The site addressed on 6-carboxy-5,6,7,8-tetrahydropterin synthase posed a problem of mixed chemistry: aliphatic side chains on a helix lay alongside strands and loops bearing histidines and charged groups. A binder had to cover nonpolar surface without depriving polar groups of hydrogen-bond partners.

Target sequence: MFRVTQELRLCYGHRLLGHPGKCARLHGHNARVFLVLRAASVDAKGMVIDFDVLEQRARRYLDEALDHRMLLQQGDPACAALAGIGETFVALEVPPTAENLAKLIFEQLLRAGLPLAEVRLEEQPGSTASYGSP

Starting design, a 73-residue helical minibinder: SEPARPVRAYLIDLATEGLDDDEMRELHRRRLREARKRLSRAEFRKLASNLATFFRAVGDEAAAEVAEEALRQ

The predicted pose of the binder on its target:
């Protein structure tokens, strides 16, 4: 099986409700998103996919949905606090953990027609969460 | 630099993992000193006022105190 991986950057702010101390503070990440495809064969140009096409489609989704945004769980008091000062945010039904964000990105890009095997999200060096098909 | 820089941009740039309250205060003091260099007086005061309001609303007293301190300069 051929395996190709495309890296993209994703910048976001978040917090995790219900954690004592430091995890409950709002903070940001310059995260790395890894898109993994697998294929038994390559095309006539020897590619699983054109990396520029993969990057362009994924970048469009990330820019429209997640990049440079505050990602907060619905009901987080920070949502109302941001709205109160005229700032925007993205409200999610689940905690905005690396695990849930990797799953969200995978499902949305798969629905958009990218035949991904896996998404990996590295929030900081050494900390990576993955989601994909078995 | 961006005029009228939103609180969102400030929050996205924070690296707060592992910091205690004193370290958080120093982080915010450093960030606000940097913002004062890049922003007009009016833009800076709007940012600091919004940060103070926001941090009080979410219960981050250490960060709120620093933002309020910056408004008193």
């Amino acid at each position: 099986m051929f395996r190709v991986t495309q890296e993209l950057r994703l910048c976001y702010g978040h917090r995790l409700l219900g954690h004592p101390g430091k995890c409950a503070r709002l903070h940001g990440h310059n995260a790395r998103v890894f898109l993994v495809l697998r294929a038994a064969s390559v095309d006539a140009k020897g590619m699983v996919i054109d990396f520029d096409v993969l990057e362009q489609r994924a970048r469009r989704y990330l820019d429209e949905a997640l990049d440079h945004r505050m990602l907060l769980q619905q009901g987080d008091p920070a949502c109302a606090a941001l709205a109160g000062i005229g700032e925007t945010f993205v409200a999610l039904e689940v905690p905005p953990t690396a695990e849930n964000l990797a799953k969200l990105i995978f499902e949305q890009l798969l629905r958009a027609g990218l035949p991904l095997a896996e998404v990996r999200l590295e929030e900081q060096p050494g900390s990576t969460a993955s989601y994909g098909s078995p | 630099s961006e005029p009228a820089r939103p609180v969102r941009a400030y929050l996205i740039d924070l690296a707060t993992e592992g910091l205690d309250d004193d370290e958080m205060r120093e982080l915010h003091r450093r960030r606000l000193r940097e913002a004062r260099k890049r922003l007009s007086r009016a833009e800076f005061r709007k940012l600091a006022s919004n940060l103070a309001t926001f941090f009080r609303a979410v219960g981050d007293e250490a960060a709120a105190e620093v933002a309020e301190e910056a408004l008193r300069q």

Each step mutated the best binder so far, the incumbent, and mutations were carried forward only when the variant replaced it. All structures, gains, losses and neutral effects described here were computed rather than measured.

## Step 1: I12E+L14T

Binder Ile12, in helix 1, lay against target Tyr12, His68 and Arg69, while the binder's loop residue Leu14 shared a backbone hydrogen bond with target Gly28. Compared with the starting design, I12E+L14T was predicted to reduce affinity sharply. No reliable complex emerged. Burying a carboxylate may have been costly, although the mutations were not separated.

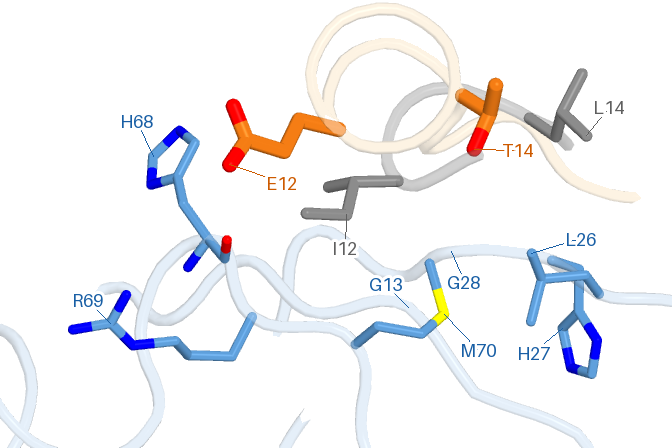
I12E+L14T near target Gly28, His68 and Arg69, with old side chains gray, new ones orange and target residues blue. In every panel, a dashed line is a polar contact in that particular model; some don't hold up in repeat predictions, and the text doesn't count them.

## Step 2: L14Q+M24R

Binder Leu14 bonded to target Gly28, and Met24, in binder helix 2, touched target Arg25. Applied to the incumbent, L14Q+M24R disfavored predicted binding. Gln14 bonded to target Asn30 instead, and Arg24 placed its positive charge beside target Arg25. Repulsion or the lost backbone bond may have outweighed a new salt bridge from binder Glu2 to target Arg69.

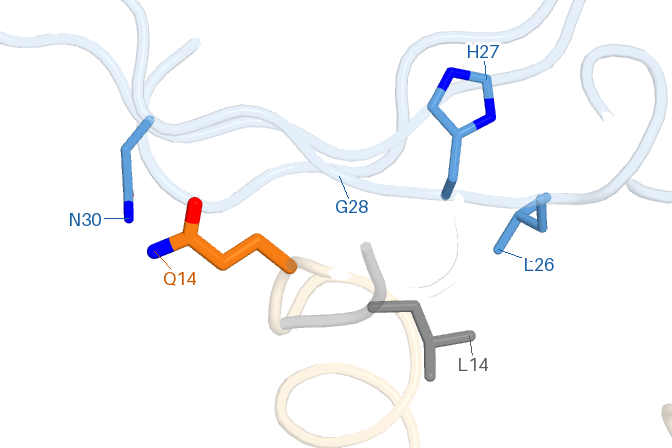
L14Q beside target Gly28 and Asn30.

## Step 3: L19W

The backbone of binder loop residue Leu19 hydrogen-bonded to target Arg25. Per the model, binding after L19W moved neither up nor down appreciably. Trp19 kept that bond and reached target Lys22, while binder Glu17 lost its bond to target Gln124. A backbone interaction plausibly depended little on the side chain.

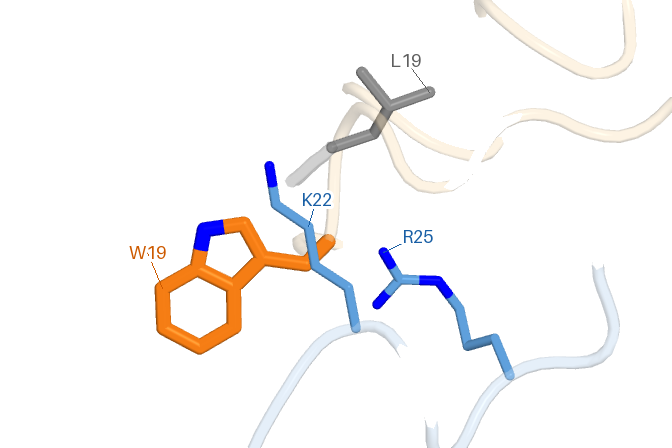
L19W with target Lys22 and Arg25.

## Step 4: E17L

Glu17, in the same binder loop, hydrogen-bonded to target Gln124. With E17L, the binder was expected to bind much as before. Leu17 rested against target Cys23 and His27, and binder Thr16 traded contact with target His27 for a bond to the Leu26 backbone. These gains may have balanced the losses.

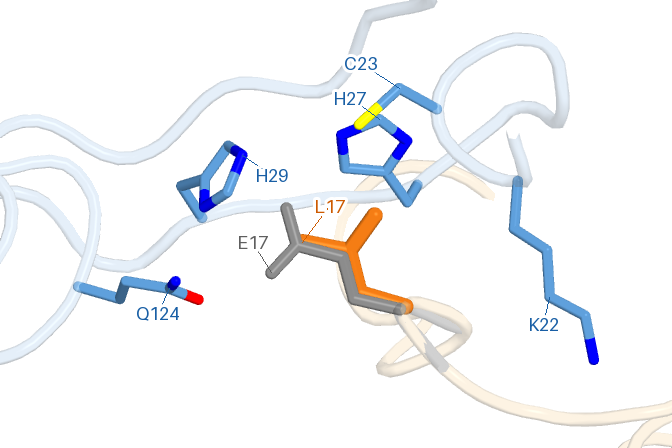
E17L among target Cys23, His27 and Gln124.

## Step 5: L11K+L19W

Binder Leu11, in helix 1, touched target Met70, and binder Leu19 bonded to target Arg25. The model suggested that L11K+L19W left affinity far lower than before. The binder could not be placed reliably. Because L19W alone had been neutral, the likely cause was lysine's charge at a nonpolar contact.

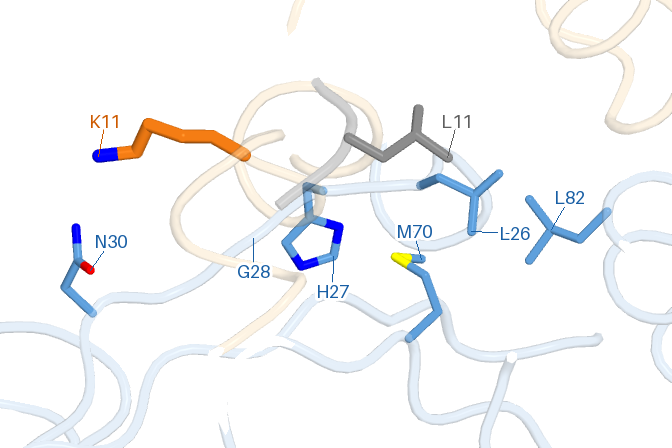
L11K, laid onto the earlier design's pose, near target Leu26, Met70 and Leu82.

## Step 6: I12K+G18V

Binder Ile12 contacted target Tyr12, His68 and Arg69, whereas Gly18 in the binder loop only grazed target Lys22. I12K+G18V was predicted to reduce affinity greatly, and the binding geometry became uncertain. As in step 1, a charge at position 12 was suspect, but valine could also have strained the loop.

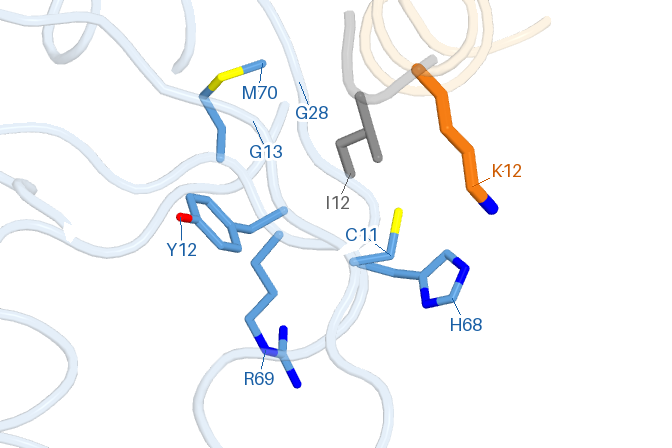
I12K near target Tyr12, His68 and Arg69.

## Step 7: L19Y

Binder Leu19 engaged target Arg25 through its main chain. Applied to the incumbent, L19Y was binding-neutral in the model. Tyr19 retained the bond without adding contacts, and binder Glu17 released target Gln124. The side chain again appeared to matter little.

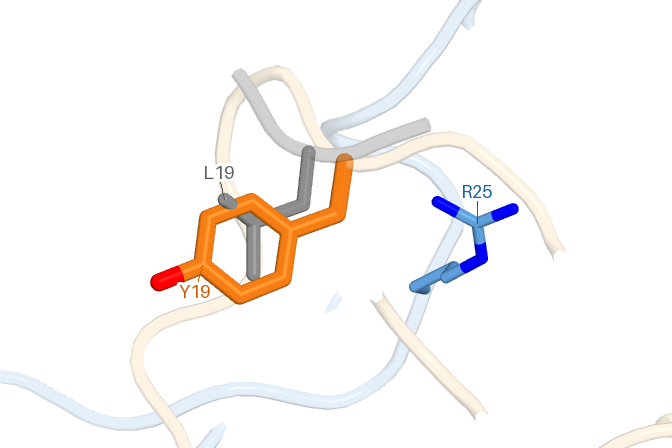
L19Y beside target Arg25.

## Step 8: R8K+M24F

Binder Arg8, in helix 1, hydrogen-bonded to target Thr88, and binder Met24 lay on target Arg25. Computed binding after R8K+M24F stayed about level. Lys8 kept its bond and added contacts with target Met70 and Glu87, Phe24 still covered target Arg25, and binder Thr16 left target His27. Conserving charge and nonpolar character probably explained the tolerance.

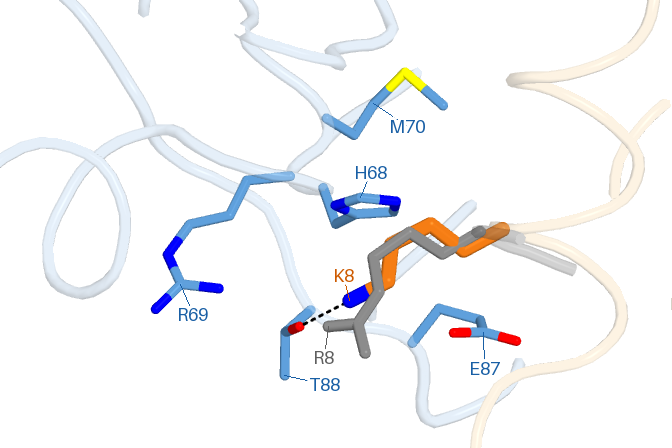
R8K with target Met70, Glu87 and Thr88.

## Step 9: V7N+N50V

Val7, in binder helix 1, touched target Ile85 and Glu87; Asn50, in binder helix 3, also met Ile85. With V7N+N50V, the binder was expected to bind far less avidly. No trustworthy arrangement was found. A polar amide at position 7 may have spoiled the packing, though N50V could also have contributed.

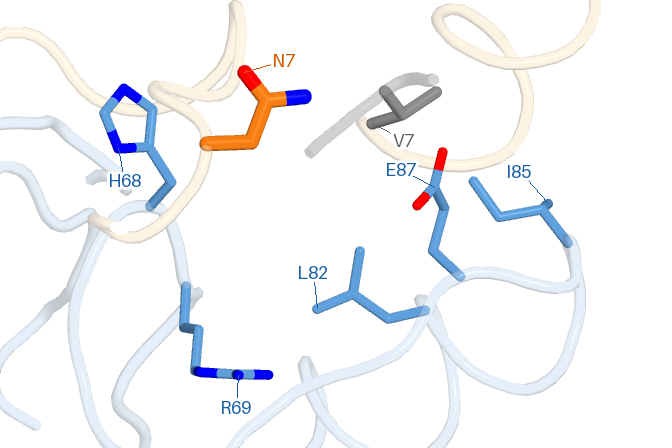
V7N, laid onto the earlier design's pose, near target Leu82, Ile85 and Glu87.

## Step 10: L14K+E17G

Binder Leu14 and Glu17 hydrogen-bonded to target Gly28 and Gln124, respectively. The model suggested that L14K+E17G left affinity much lower. Lys14 touched target Asn30 without the backbone bond, and Gly17 made no lasting contact. Losing the Gln124 bond had been tolerated before, so the lost Gly28 bond or a loop loosened by glycine seemed likelier causes.

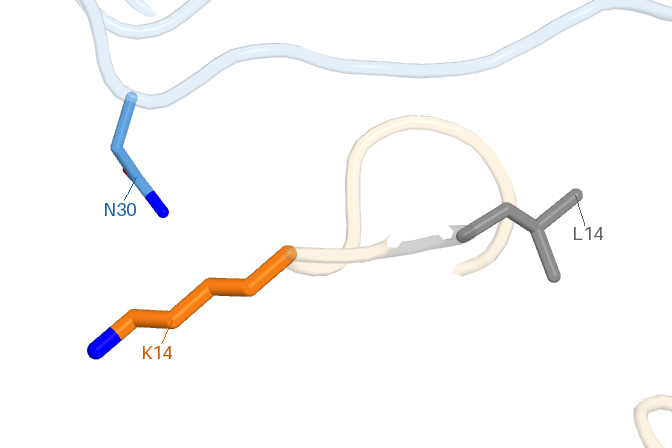
L14K beside target Asn30, with the old binder laid onto the new pose.

## Step 11: L19W+T53Y

Binder Leu19 bonded to target Arg25, and Thr53, in binder helix 3, leaned on target Ile85. L19W+T53Y was predicted to preserve affinity. Trp19 lay against target Lys22 and Arg25, and Tyr53 spanned target Gly84 and Ile85. The extra coverage may have been offset by lost hydrogen bonds to target Arg25 and Gln124.

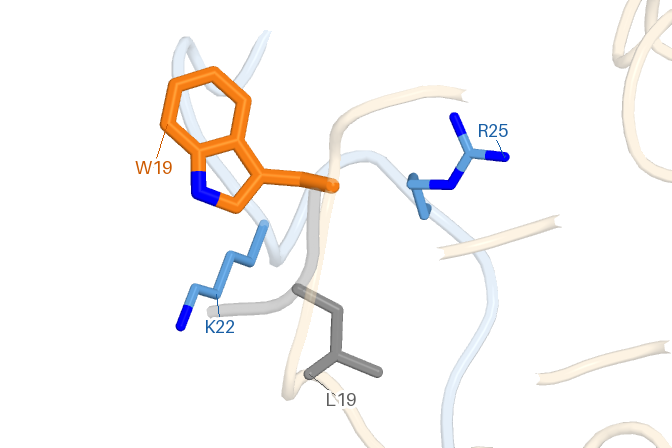
L19W near target Lys22 and Arg25.

## Step 12: A64F

Ala64, in binder helix 4, had no persistent contact with the target. Applied to the incumbent, A64F was neutral for predicted binding. Phe64 made no lasting contact either, presumably lying too far from the interface to contribute.

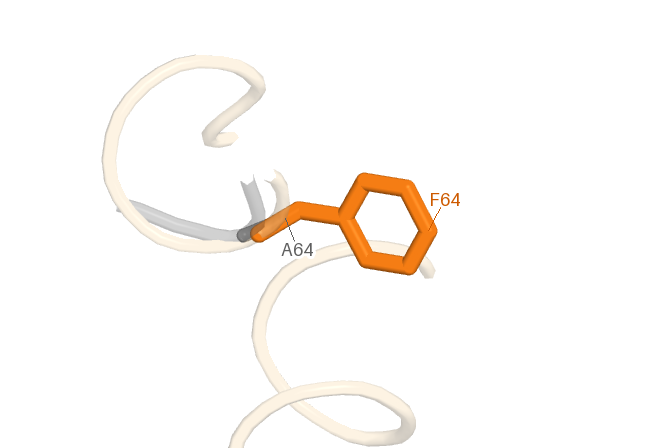
A64F, with no target residue close enough to draw.

## Step 13: F54W

Phe54, in binder helix 3, sat among target Leu26, Ala78, Ala81 and Leu82. Per the model, binding after F54W moved steeply downward. No dependable complex was obtained, suggesting that the larger indole ring did not fit this nonpolar patch.

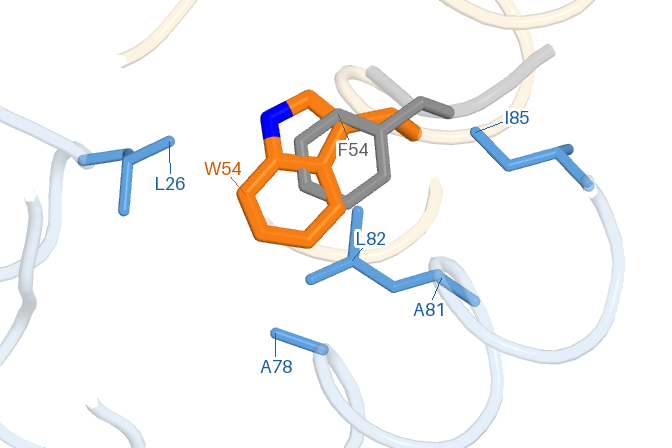
F54W among target Leu26, Ala78, Ala81 and Leu82.

## Step 14: R5M+A9E

Neither Arg5, in the binder's opening loop, nor Ala9, in its helix 1, steadily touched the target. The model suggested that R5M+A9E left affinity higher than before, and the variant became the incumbent. The new residues also lacked stable contacts. Binder Arg8 exchanged its bond to target Thr88 for a salt bridge with target Glu87, and binder Glu17 released target Gln124. The contacts did not clearly explain the gain, which may have been indirect.

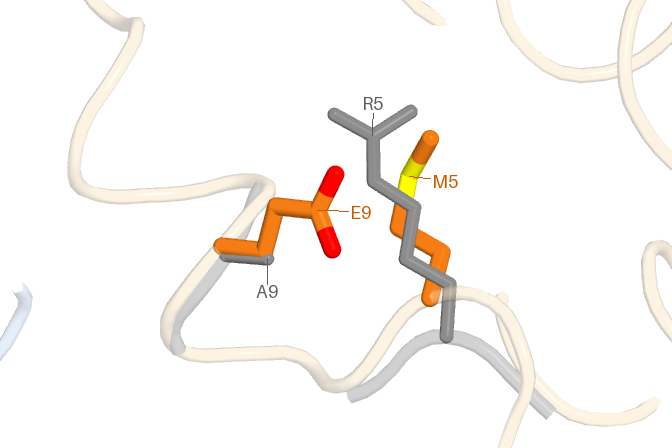
R5M+A9E, with no target residue near enough to show.

## Step 15: L11I

In the new incumbent, binder Leu11 touched target Leu26 and Met70. L11I was predicted to enhance affinity and was carried forward. Ile11 kept both partners, reached target His27 and formed a backbone hydrogen bond with target Gly28. Branching nearer the main chain may have improved the fit, outweighing the loss of binder Ile12's contact with target Arg69 and binder Leu19's bond to target Arg25.

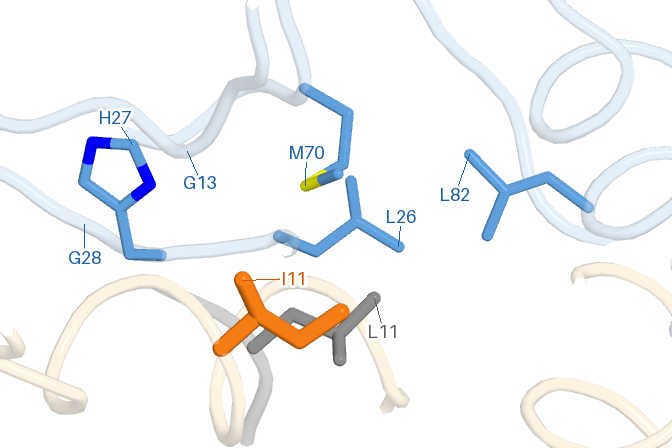
L11I among target Leu26, His27, Gly28 and Met70.

## Step 16: L14V+A57W

Binder Leu14 paired with the target Gly28 backbone, and Ala57, in binder helix 3, touched target Ala81. With L14V+A57W, the binder was expected to bind about as before, so the incumbent stayed. Val14 kept the bond and added target His27, while Trp57 covered target Ala80 and Ala81. The added contacts may have been too peripheral to help.

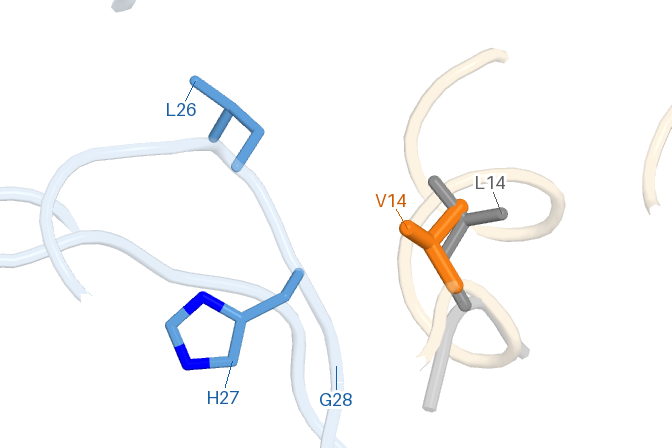
L14V beside target Leu26, His27 and Gly28.

## Step 17: M24I+F54I

Binder Met24 rested on target Arg25, and binder Phe54 on target Leu26, Ala78, Ala81 and Leu82. Applied to the incumbent, M24I+F54I favored predicted binding, and both mutations were retained. Ile24 stayed on target Arg25, while Ile54 met target Ala81, Leu82 and Ile85. Binder Val58 gained target Arg15 and Leu26, and binder Asp60 reached target Arg25, although losses included binder Arg8's salt bridge. A smaller residue at 54 may have let helix 3 settle closer, but neither mutation was tested alone.

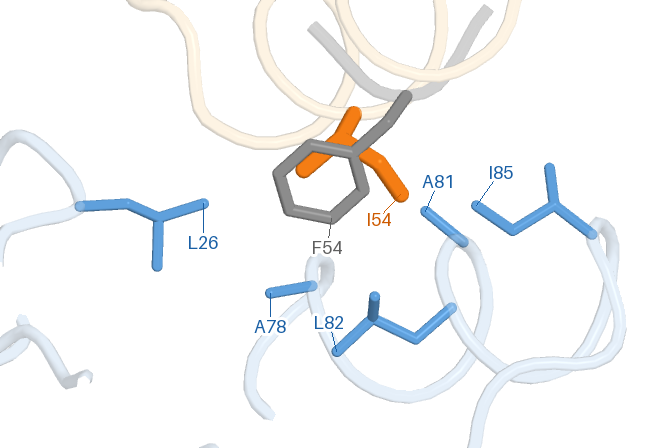
F54I among target Leu26, Ala81, Leu82 and Ile85.

## Step 18: I11L+A15M

Binder Ile11 contacted target Leu26, His27, Gly28 and Met70, while Ala15 in the binder loop had no regular partner. Per the model, binding after I11L+A15M moved downward. Leu11 lost target His27 but kept the Gly28 bond, and Met15 lay against target Gly28 and His29. The decline fitted a reversal of step 15, although A15M could have shared responsibility.

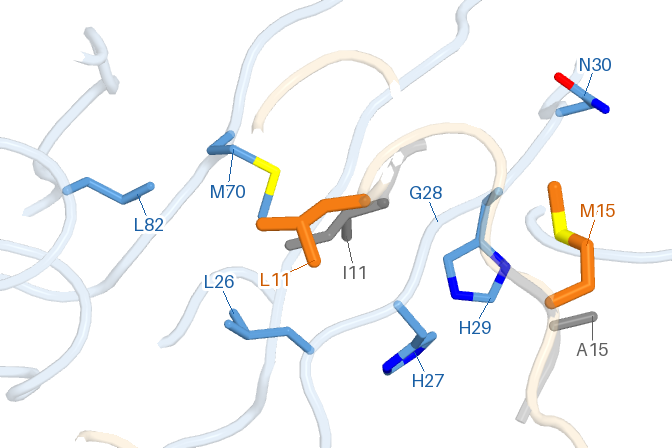
I11L+A15M near target His27, Gly28, His29 and Met70.

## Step 19: I12V+L14K

Binder Ile12 touched target Tyr12 and His68, and binder Leu14 bonded to target Gly28. With I12V+L14K, the binder was expected to bind less avidly. Val12 kept its partners, touched target Gly13 and gained backbone bonds with target Tyr12 and His29; Lys14 retained the Gly28 bond. These contacts did not explain the decline, though reduced nonpolar bulk or the added charge might have.

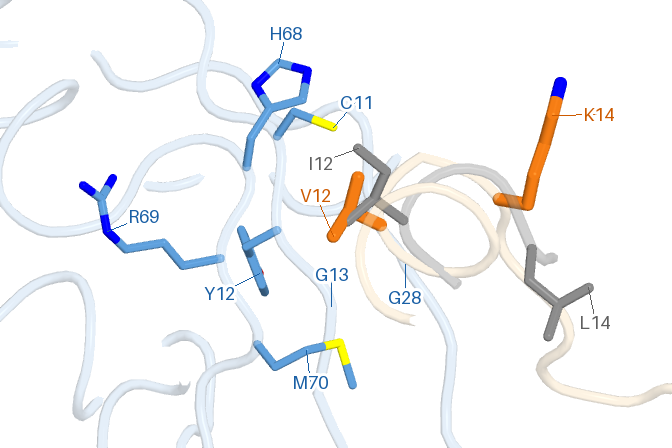
I12V+L14K near target Tyr12, Gly13, Gly28 and His68.

## The final design and the target's preferences

The best design came from step 17 and carried R5M+A9E+L11I+M24I+F54I. It was predicted to bind far better than the start, through a confidently modelled interface.

Final sequence: SEPAMPVREYIIDLATEGLDDDEIRELHRRRLREARKRLSRAEFRKLASNLATIFRAVGDEAAAEVAEEALRQ

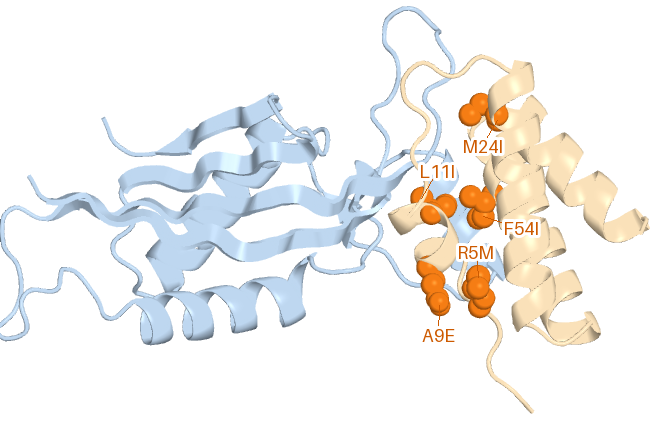
The final complex, with the target pale blue, the binder pale orange and side chains that differ from the start as orange spheres.

The predictions favored branched aliphatic residues at the heart of the interface: binder Val7 against target Leu82 and Glu87, binder Ile11 against target Leu26, His27 and Met70, and binder Ile12 against target Tyr12 and His68. Isoleucine was preferred to leucine at position 11. In helix 3, binder Ile54 and Val58 covered the target's nonpolar helical face, with Ile54 favored in combination with Ile24.

Polar contacts completed the modelled interface. The backbones of binder residues 11 and 14 bonded to target Gly28, and position 14 was best left nonpolar. Target Arg25 was met by acidic binder Asp21 and Asp60 and a nonpolar residue at 24. Binder Met5 and Glu9 were favored as a pair without steady contacts of their own.

The predictions disfavored tryptophan at binder position 54. They also went against variants with a charge at 11, 12 or 14, arginine at 24, glycine at 17 or asparagine at 7, although each came with a second mutation. Aromatic bulk at 19, 53, 57 or 64 brought no predicted benefit, suggesting that this target rewarded a close fit at the center more than added surface at the rim.